The binding site on the ribonuclease VapC from an Anaerolineae bacterium poses a mixed chemical problem: aromatic and small apolar side chains lie among arginines and exposed loop backbone, so a partner has to cover greasy surface without stranding polar groups. The starting point was a 74-residue helical minibinder. Every structure here was computed, and every change in binding is a model's prediction about the interface rather than a measurement.

Target sequence: MTVLVDTSLLLAYAFARDSNHTAASKAVRASSGDTRIVPAPVLTELFYMVMVRLNYERAIQVFASTRAAFEIAALTESDMVRMQAIMEQYRDARFDYTDTAIMAVSERLNVTKILTFDHRDFSIFRPRHCNFLELLP

Starting binder: TRREKNKIFDEAIEVIDDNTEDDEDYIFLFFAVGRAFKSKSLPDALEFIRELIAALKDGSPSPSEARERFAEII

Folding the sequences together gives this model.
């Protein structure tokens, strides 16, 4: 099976002192039998957040480690077209760029599971490929 | 296979998590495990990870000493 992983999950996983760290580690461990995909915008956010919270050297290390542990999915033009459509349909939710990227990639890859702590935003979204996204933990 | 690598990687991270409290040391050791899988054959990566786990559980090297001990392997 395949799962997508968002920024909130990866930050909690990378930072041992994060209040969600134990939950993040359990979610990653439970997905050890899966293909674990990180959309490229998520990696961009992760790098930035580690750089701001710690330093550039640790941001490099997290970037390398994430690429070793997870598969990185680039956005296609069709993803970007779909992202804009989601942004326009859900203006009131004010989904950010990365949220819509995850949503579009989930539809393109026919993935129904998202590892995230940001359940509110993803629960608003009504995907085209399934009844609802399964949000874990 | 990918599943085997995920399982071993996740087990290694769990041990690092149990034995490391500092985020910088945690992230470095996380990096070291990922690097071993990229730079070594699967048997050699497993040996490196087992040695790292044993050193952490022994408690004698501080996280900074563990970095020195394993830096040349990376």
């Amino acid at each position: 099976m395949t799962v997508l992983v968002d920024t909130s999950l990866l930050l909690a996983y990378a930072f041992a002192r994060d209040s969600n760290h134990t939950a993040a580690s359990k979610a990653v461990r439970a997905s050890s039998g899966d293909t674990r995909i990180v959309p490229a915008p998520v990696l961009t956010e992760l790098f930035y957040m580690v750089m701001v919270r710690l330093n550039y050297e640790r941001a490099i290390q997290v970037f390398a480690s994430t690429r070793a542990a997870f598969e990185i999915a680039a956005l296609t033009e069709s993803d970007m077209v779909r992202m804009q459509a989601i942004m326009e349909q859900y203006r009131d939710a004010r989904f950010d760029y990365t949220d819509t990227a995850i949503m579009a990639v989930s539809e393109r890859l026919n993935v129904t599971k998202i590892l995230t702590f940001d359940h509110r935003d993803f629960s608003i979204f009504r995907p085209r490929h399934c009844n609802f996204l399964e949000l874990l933990p | 296979t990918r599943r085997e690598k995920n399982k071993i990687f996740d087990e290694a991270i769990e041990v690092i998590d149990d034995n490391t409290e500092d985020d910088e040391d945690y992230i470095f050791l996380f990096f070291a495990v990922g690097r071993a899988f990229k730079s070594k054959s699967l048997p050699d990566a497993l040996e490196f990870i087992r040695e790292l786990i044993a050193a952490l559980k022994d408690g004698s090297p501080s996280p900074s000493e563990a970095r020195e001990r394993f830096a040349e392997i990376i």

## Candidate 1

The first swaps were I13M, Y26D and F31Y. Binder I13 lay against target Y13, and F31 against target Q61 and A64; Y26 hydrogen-bonded to the target's Y13 backbone and covered A14, A16 and H21. The predicted effect was negative, with no reliable pose. Replacing the ring at 26 with a short acid may have uncovered apolar surface.

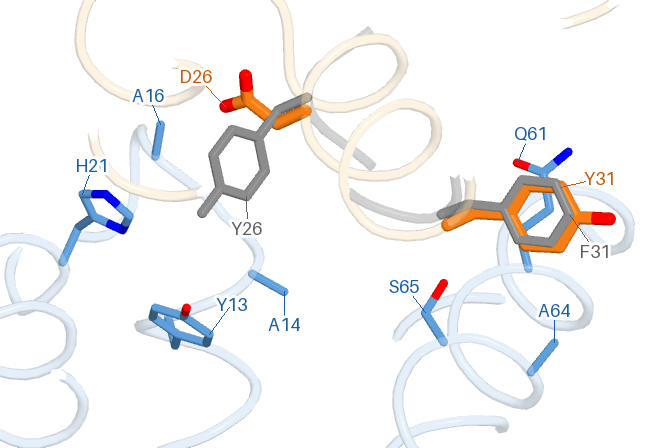
Y26D and F31Y near target Y13, A14, H21 and Q61, with old side chains gray, new ones orange and target residues blue. Only one of the repeated predictions is pictured each time, with dashes for its possible hydrogen bonds; the description keeps to bonds found in a majority of the models.

## Candidate 2

I13V and Y26H revisited two of those positions, alongside D17S at an aspartate that hydrogen-bonded to target H21. This variant was predicted to bind worse and could not be placed with confidence. All three side chains shrank, perhaps giving up too much surface together.

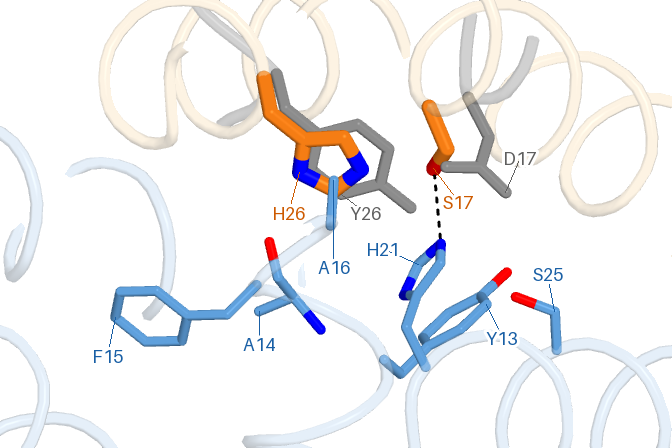
Y26H and D17S near target Y13, A14, A16 and H21.

## Candidate 3

E14W, D23F and E24Q replaced three binder acids. E14 paired with target R29, D23 hydrogen-bonded to the target's A16 and R17 backbone, and E24 engaged target L54, N55 and R58. Computed binding went down, leaving no dependable pose. Losing two salt bridges and a backbone anchor was a plausible cause.

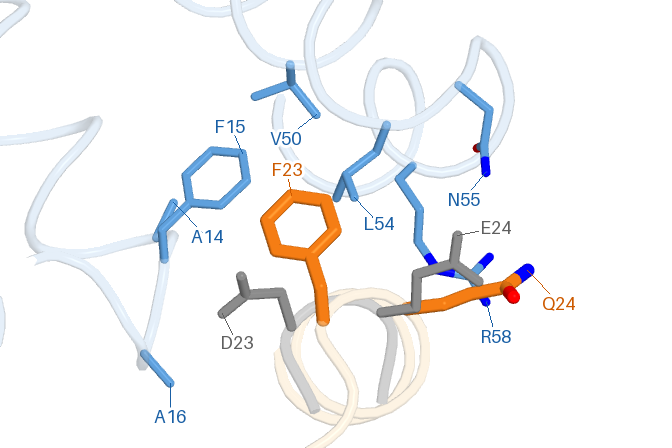
D23F and E24Q laid onto the earlier pose, near target F15, A16, N55 and R58.

## Candidate 4

Next came E24M, F28L and F31Y. Binder E24 formed a salt bridge with target R58, F28 grazed target Q61, and F31 rested on Q61 and A64. The set was expected to hurt, and its placement was uncertain. Methionine could not reproduce the glutamate's charge pairing, one possible explanation.

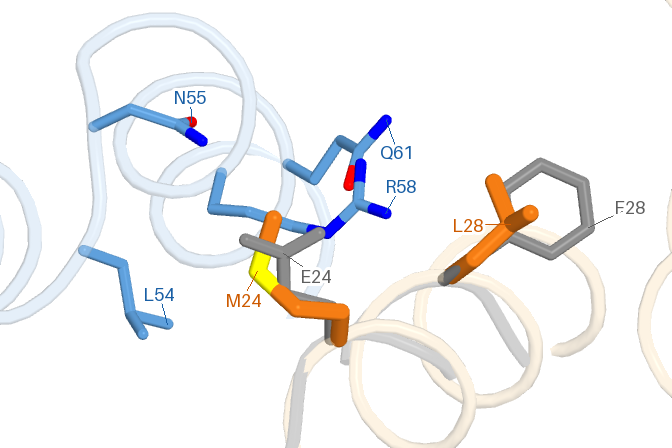
E24M and F28L near target L54, N55, R58 and Q61.

## Candidate 5

D23Y alone replaced the binder aspartate that sat against target F15 and R17 and hydrogen-bonded to that loop's backbone. It was predicted to be deleterious, and no convincing complex emerged. A compact carboxylate suits exposed backbone NH groups, which a bulky ring probably could not satisfy.

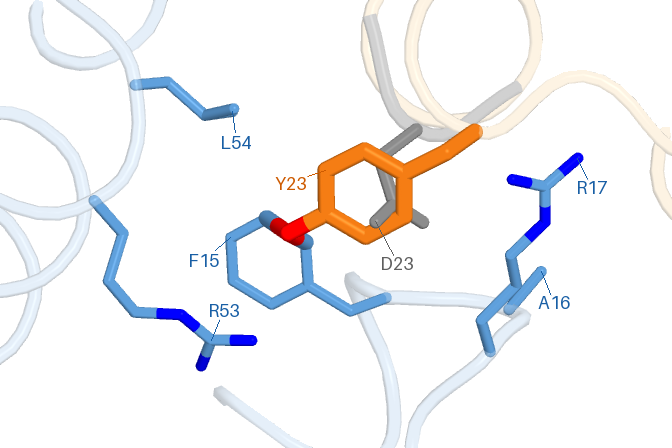
D23Y near target F15, A16 and R17.

## Candidate 6

R2K, N6V and E14F altered the binder's first helix. R2 bonded to target T35 and E71, N6 to the target's S32 and D34 backbone and to R36, and E14 to target R29. Predicted binding fell, without a trustworthy pose. Valine's inability to make the asparagine's hydrogen bonds may have contributed.

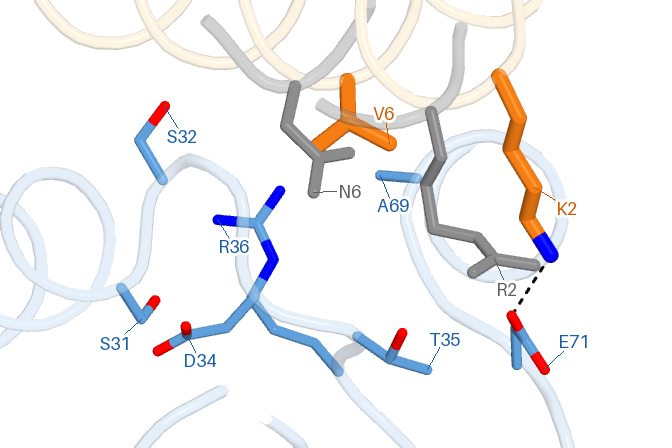
N6V and R2K near target S32, D34, T35, R36 and E71.

## Candidate 7

F31Y by itself added a hydroxyl to the binder ring lying on target Q61 and A64. The predicted effect was strongly positive, and this became the best design so far. Tyrosine kept the same partners. Elsewhere, binder F9 gained target A68, K38 lost it, and E24 lost a backbone hydrogen bond involving target R58. These shifts did not explain so large a gain, though a hydroxyl may suit a partly exposed site. Evidently the companion swaps had masked its benefit in candidates 1 and 4.

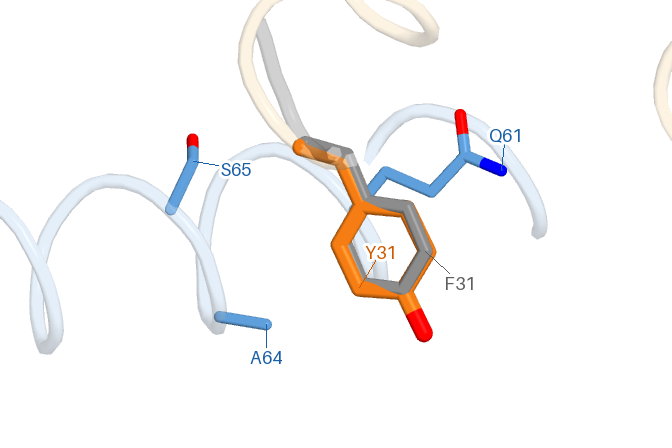
F31Y near target Q61, A64 and S65.

## Candidate 8

On the Y31 background came N6D, F9K and D23I. Binder N6 and D23 each held a target loop by its backbone, while F9 covered target A68 and A69. The variant was predicted to bind far worse, and no pose was credible. Both anchors had changed and a charge now replaced apolar packing, so blame could not be divided.

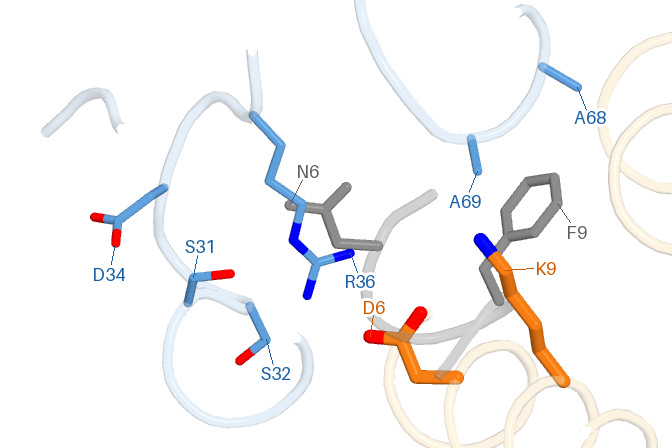
N6D and F9K laid onto the earlier pose, near target S32, R36, A68 and A69.

## Candidate 9

I13F, D17E and E24M changed the binder residues touching target Y13, H21 and R58, respectively. Computed binding dropped sharply, with no settled pose. The lost salt bridge at 24 was again a suspect, as was crowding by the two enlarged side chains.

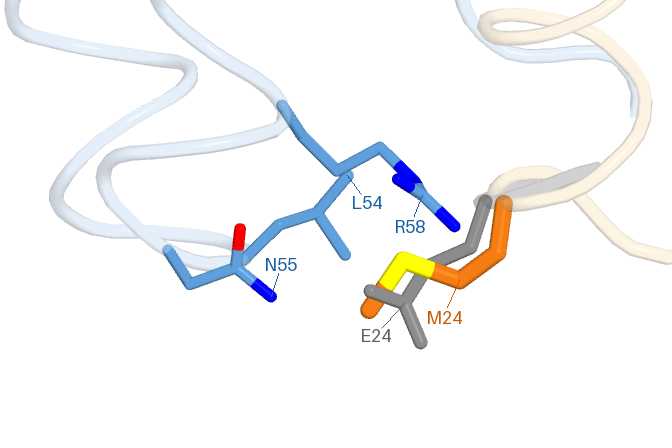
E24M near target L54, N55 and R58.

## Candidate 10

The lone swap F28M replaced a binder ring that only brushed target Q61. It was expected to hurt. Methionine reached target R58, and binder R67 no longer sat close to that like charge. Both changes looked favorable, so the contacts did not account for the loss.

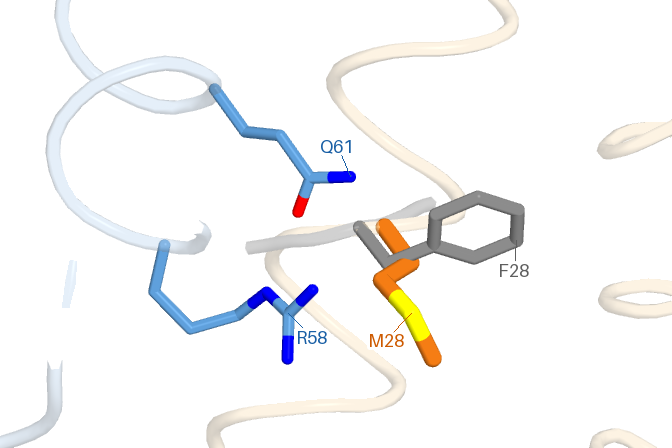
F28M near target R58 and Q61.

## Candidate 11

D23M, I27N and R67H were combined. Binder D23 gripped the target's A16 and R17 backbone, I27 packed against target R58 and V62, and R67 lay near that same arginine. The predicted effect was strongly negative, and the binder found no reliable placement. Losing the anchor and making an apolar contact polar probably outweighed any relief of repulsion.

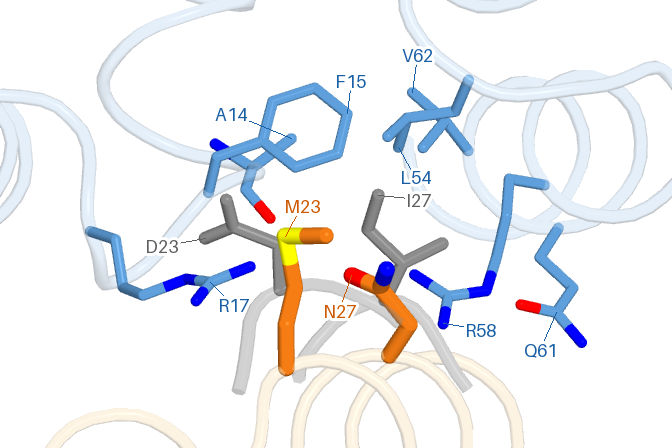
I27N and D23M near target F15, R17, R58 and V62.

## Candidate 12

N6S, I13V and E21A shortened three binder residues: N6 bonded to target S32, D34 and R36, I13 touched target Y13, and E21 sat near target R17. Together they were predicted to be highly deleterious, with the pose unresolved. Serine and valine may have fallen short of their partners.

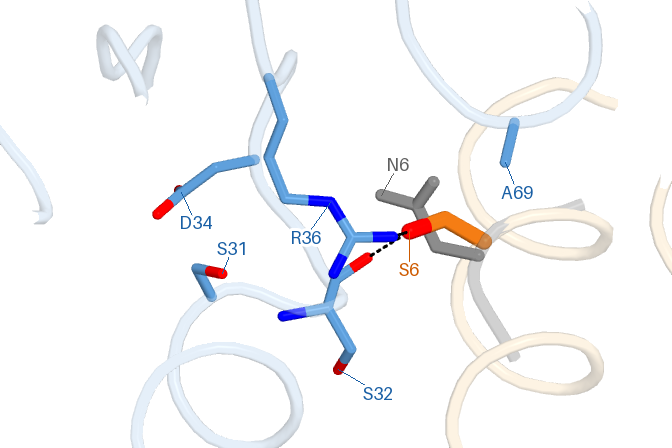
N6S near target S32, D34 and R36.

## Candidate 13

The swaps were E14Q, D17S and F30M. Binder E14 by now hardly reached target R29, D17 bonded to target H21, and F30 lay across target Y13, S65 and A69. Computed binding went up, and all three were carried forward. Q14 packed against R29, S17 kept the hydrogen bond to H21, and M30 retained only Y13, while binder R2 and F9 shed some packing. Neutral, adaptable side chains may have fitted better, but no swap could be credited individually.

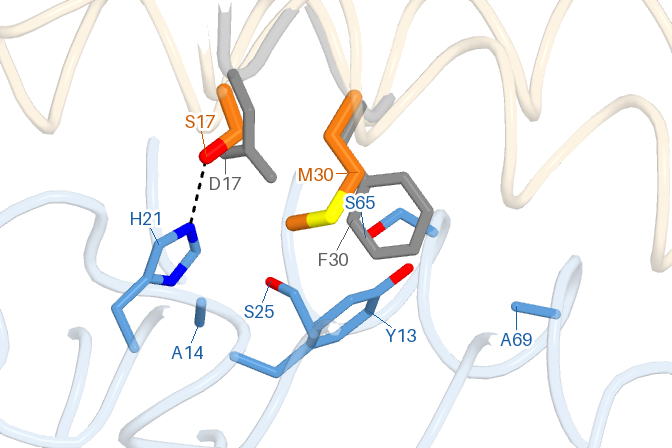
F30M and D17S near target Y13, H21, S65 and A69.

## Candidate 14

R2K, N6S and D23E were conservative changes to binder residues holding target T35 and E71, the S32 to R36 stretch, and the A16 and R17 backbone, respectively. The variant was predicted to bind worse. E23 preserved its backbone bonds and binder D10 gained a bond to target S32, but K2 scarcely reached its partners and S6 kept only R36. The loss therefore seemed to arise at positions 2 and 6.

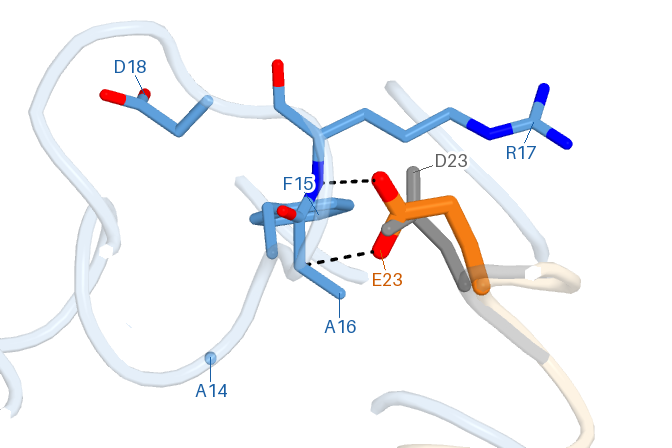
D23E near target F15, A16 and R17.

## Candidate 15

R3K, N6V and F28M followed. Binder R3 bonded to the target's G33 backbone, N6 held the neighboring S32, D34 and R36, and F28 touched target Q61. Predicted binding declined. K3 made only glancing contact, V6 merely packed on S32, and M28 moved to target R58. The missing hydrogen bonds at 6 and the methionine were both plausible causes.

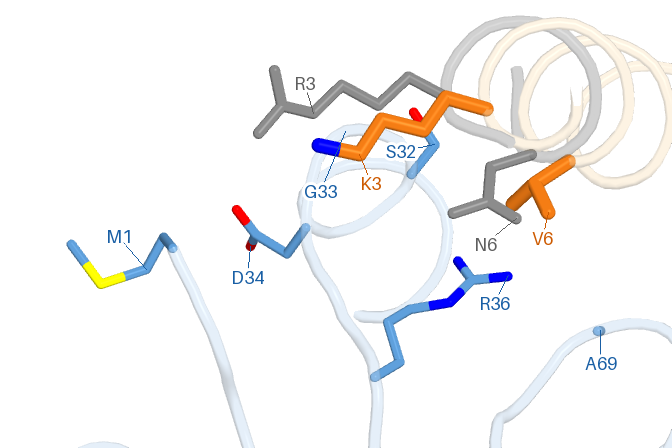
N6V and R3K near target S32, G33, D34 and R36.

## Candidate 16

R3K alone tested the binder arginine bonded to target G33. It was predicted to be neutral and was not kept. Lysine still packed against G33 without the hydrogen bond, suggesting that this bond mattered little and that the previous loss came from the other swaps.

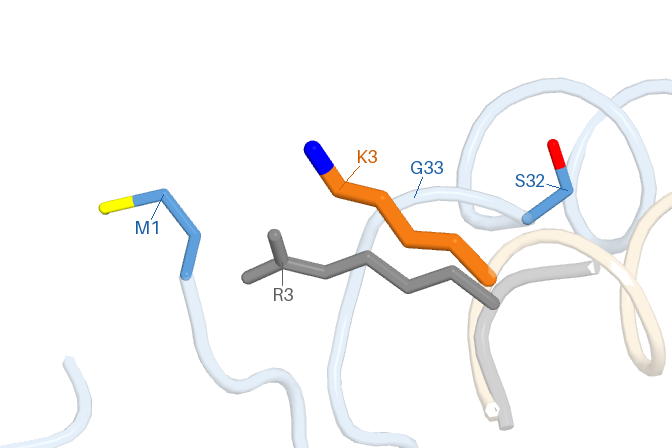
R3K near target S32 and G33.

## Candidate 17

E21D, L46K and R67S lay at or beyond the interface's rim. Binder E21 skimmed target R17, L46 had no consistent partner, and R67 sat near target R58. The trio was expected to help and joined the best design so far. D21 remained marginal, K46 and S67 made no lasting contact, and binder R2 regained packing on target T35. Removing repulsion from R58 was a reasonable explanation, though it was not isolated.

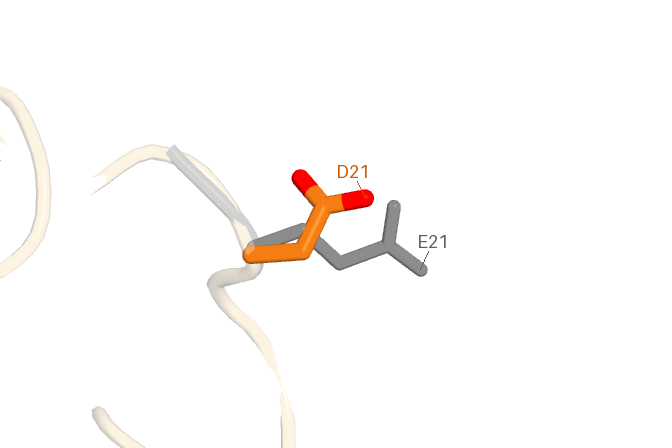
E21D, with no target residue close enough to be drawn.

## Candidate 18

Y26H, F28M and F37M replaced three binder aromatics. Y26 bonded to the target's Y13 backbone and covered A14, A16 and H21; F28 grazed target Q61; F37 had no regular partner. The combination was predicted to be beneficial and was kept. H26 preserved the packing but bonded to the A14 backbone instead, and M28 reached target R58. Binder F9, S17 and I27 gained packing on target Y13, H21 and A14, respectively, while Q14 lost a hydrogen bond to target R29. A smaller ring may have allowed closer seating. Since Y26H had appeared in a losing set and F28M had lost alone, context probably mattered.

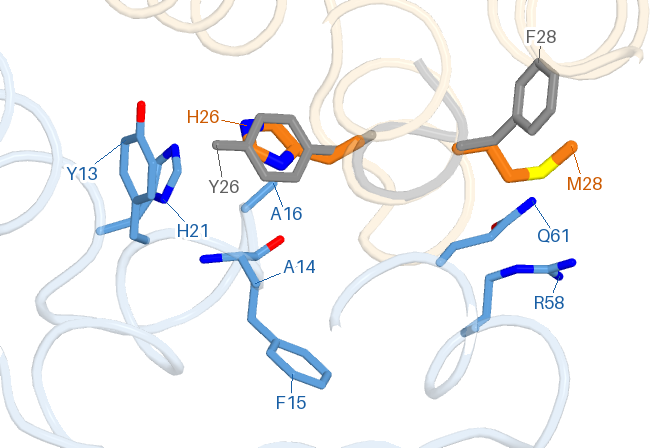
Y26H and F28M near target Y13, A14, H21 and R58.

## What this target wants

Candidate 18 was the best overall, with a confidently modelled interface and far better predicted binding than the start. It carried E14Q, D17S, E21D, Y26H, F28M, F30M, F31Y, F37M, L46K and R67S.

Final binder: TRREKNKIFDEAIQVISDNTDDDEDHIMLMYAVGRAMKSKSLPDAKEFIRELIAALKDGSPSPSEASERFAEII

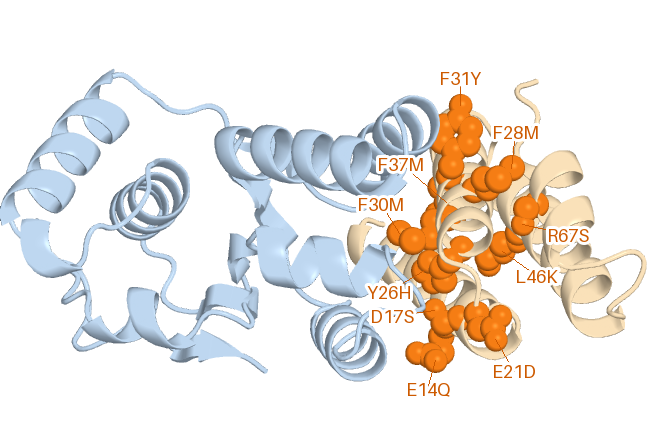
The final complex, with the target pale blue, the binder pale orange and side chains that differ from the start as orange spheres.

The predictions favored polar anchors around an apolar center. On the binder, that meant asparagine at 6 for the target's S32 and D34 backbone, aspartate at 23 for its A16 and R17 backbone, and glutamate at 24 for N55 and R58. Binder R2 against target T35 and D10 against R36 also persisted. Between the anchors, binder F9, I13, I27 and M30 covered target Y13, A14, V62 and A69, while a hydrogen-bonding ring at 26 and a small polar residue at 17 met target H21. Tyrosine at 31, over target Q61 and A64, gave the only gain traceable to one swap.

The predictions argued against bulky or apolar replacements at 23 and, less directly because those swaps came in groups, against replacing N6, removing the charge at 24, making 9 or 27 polar, or keeping a positive charge at binder position 67 beside target R58.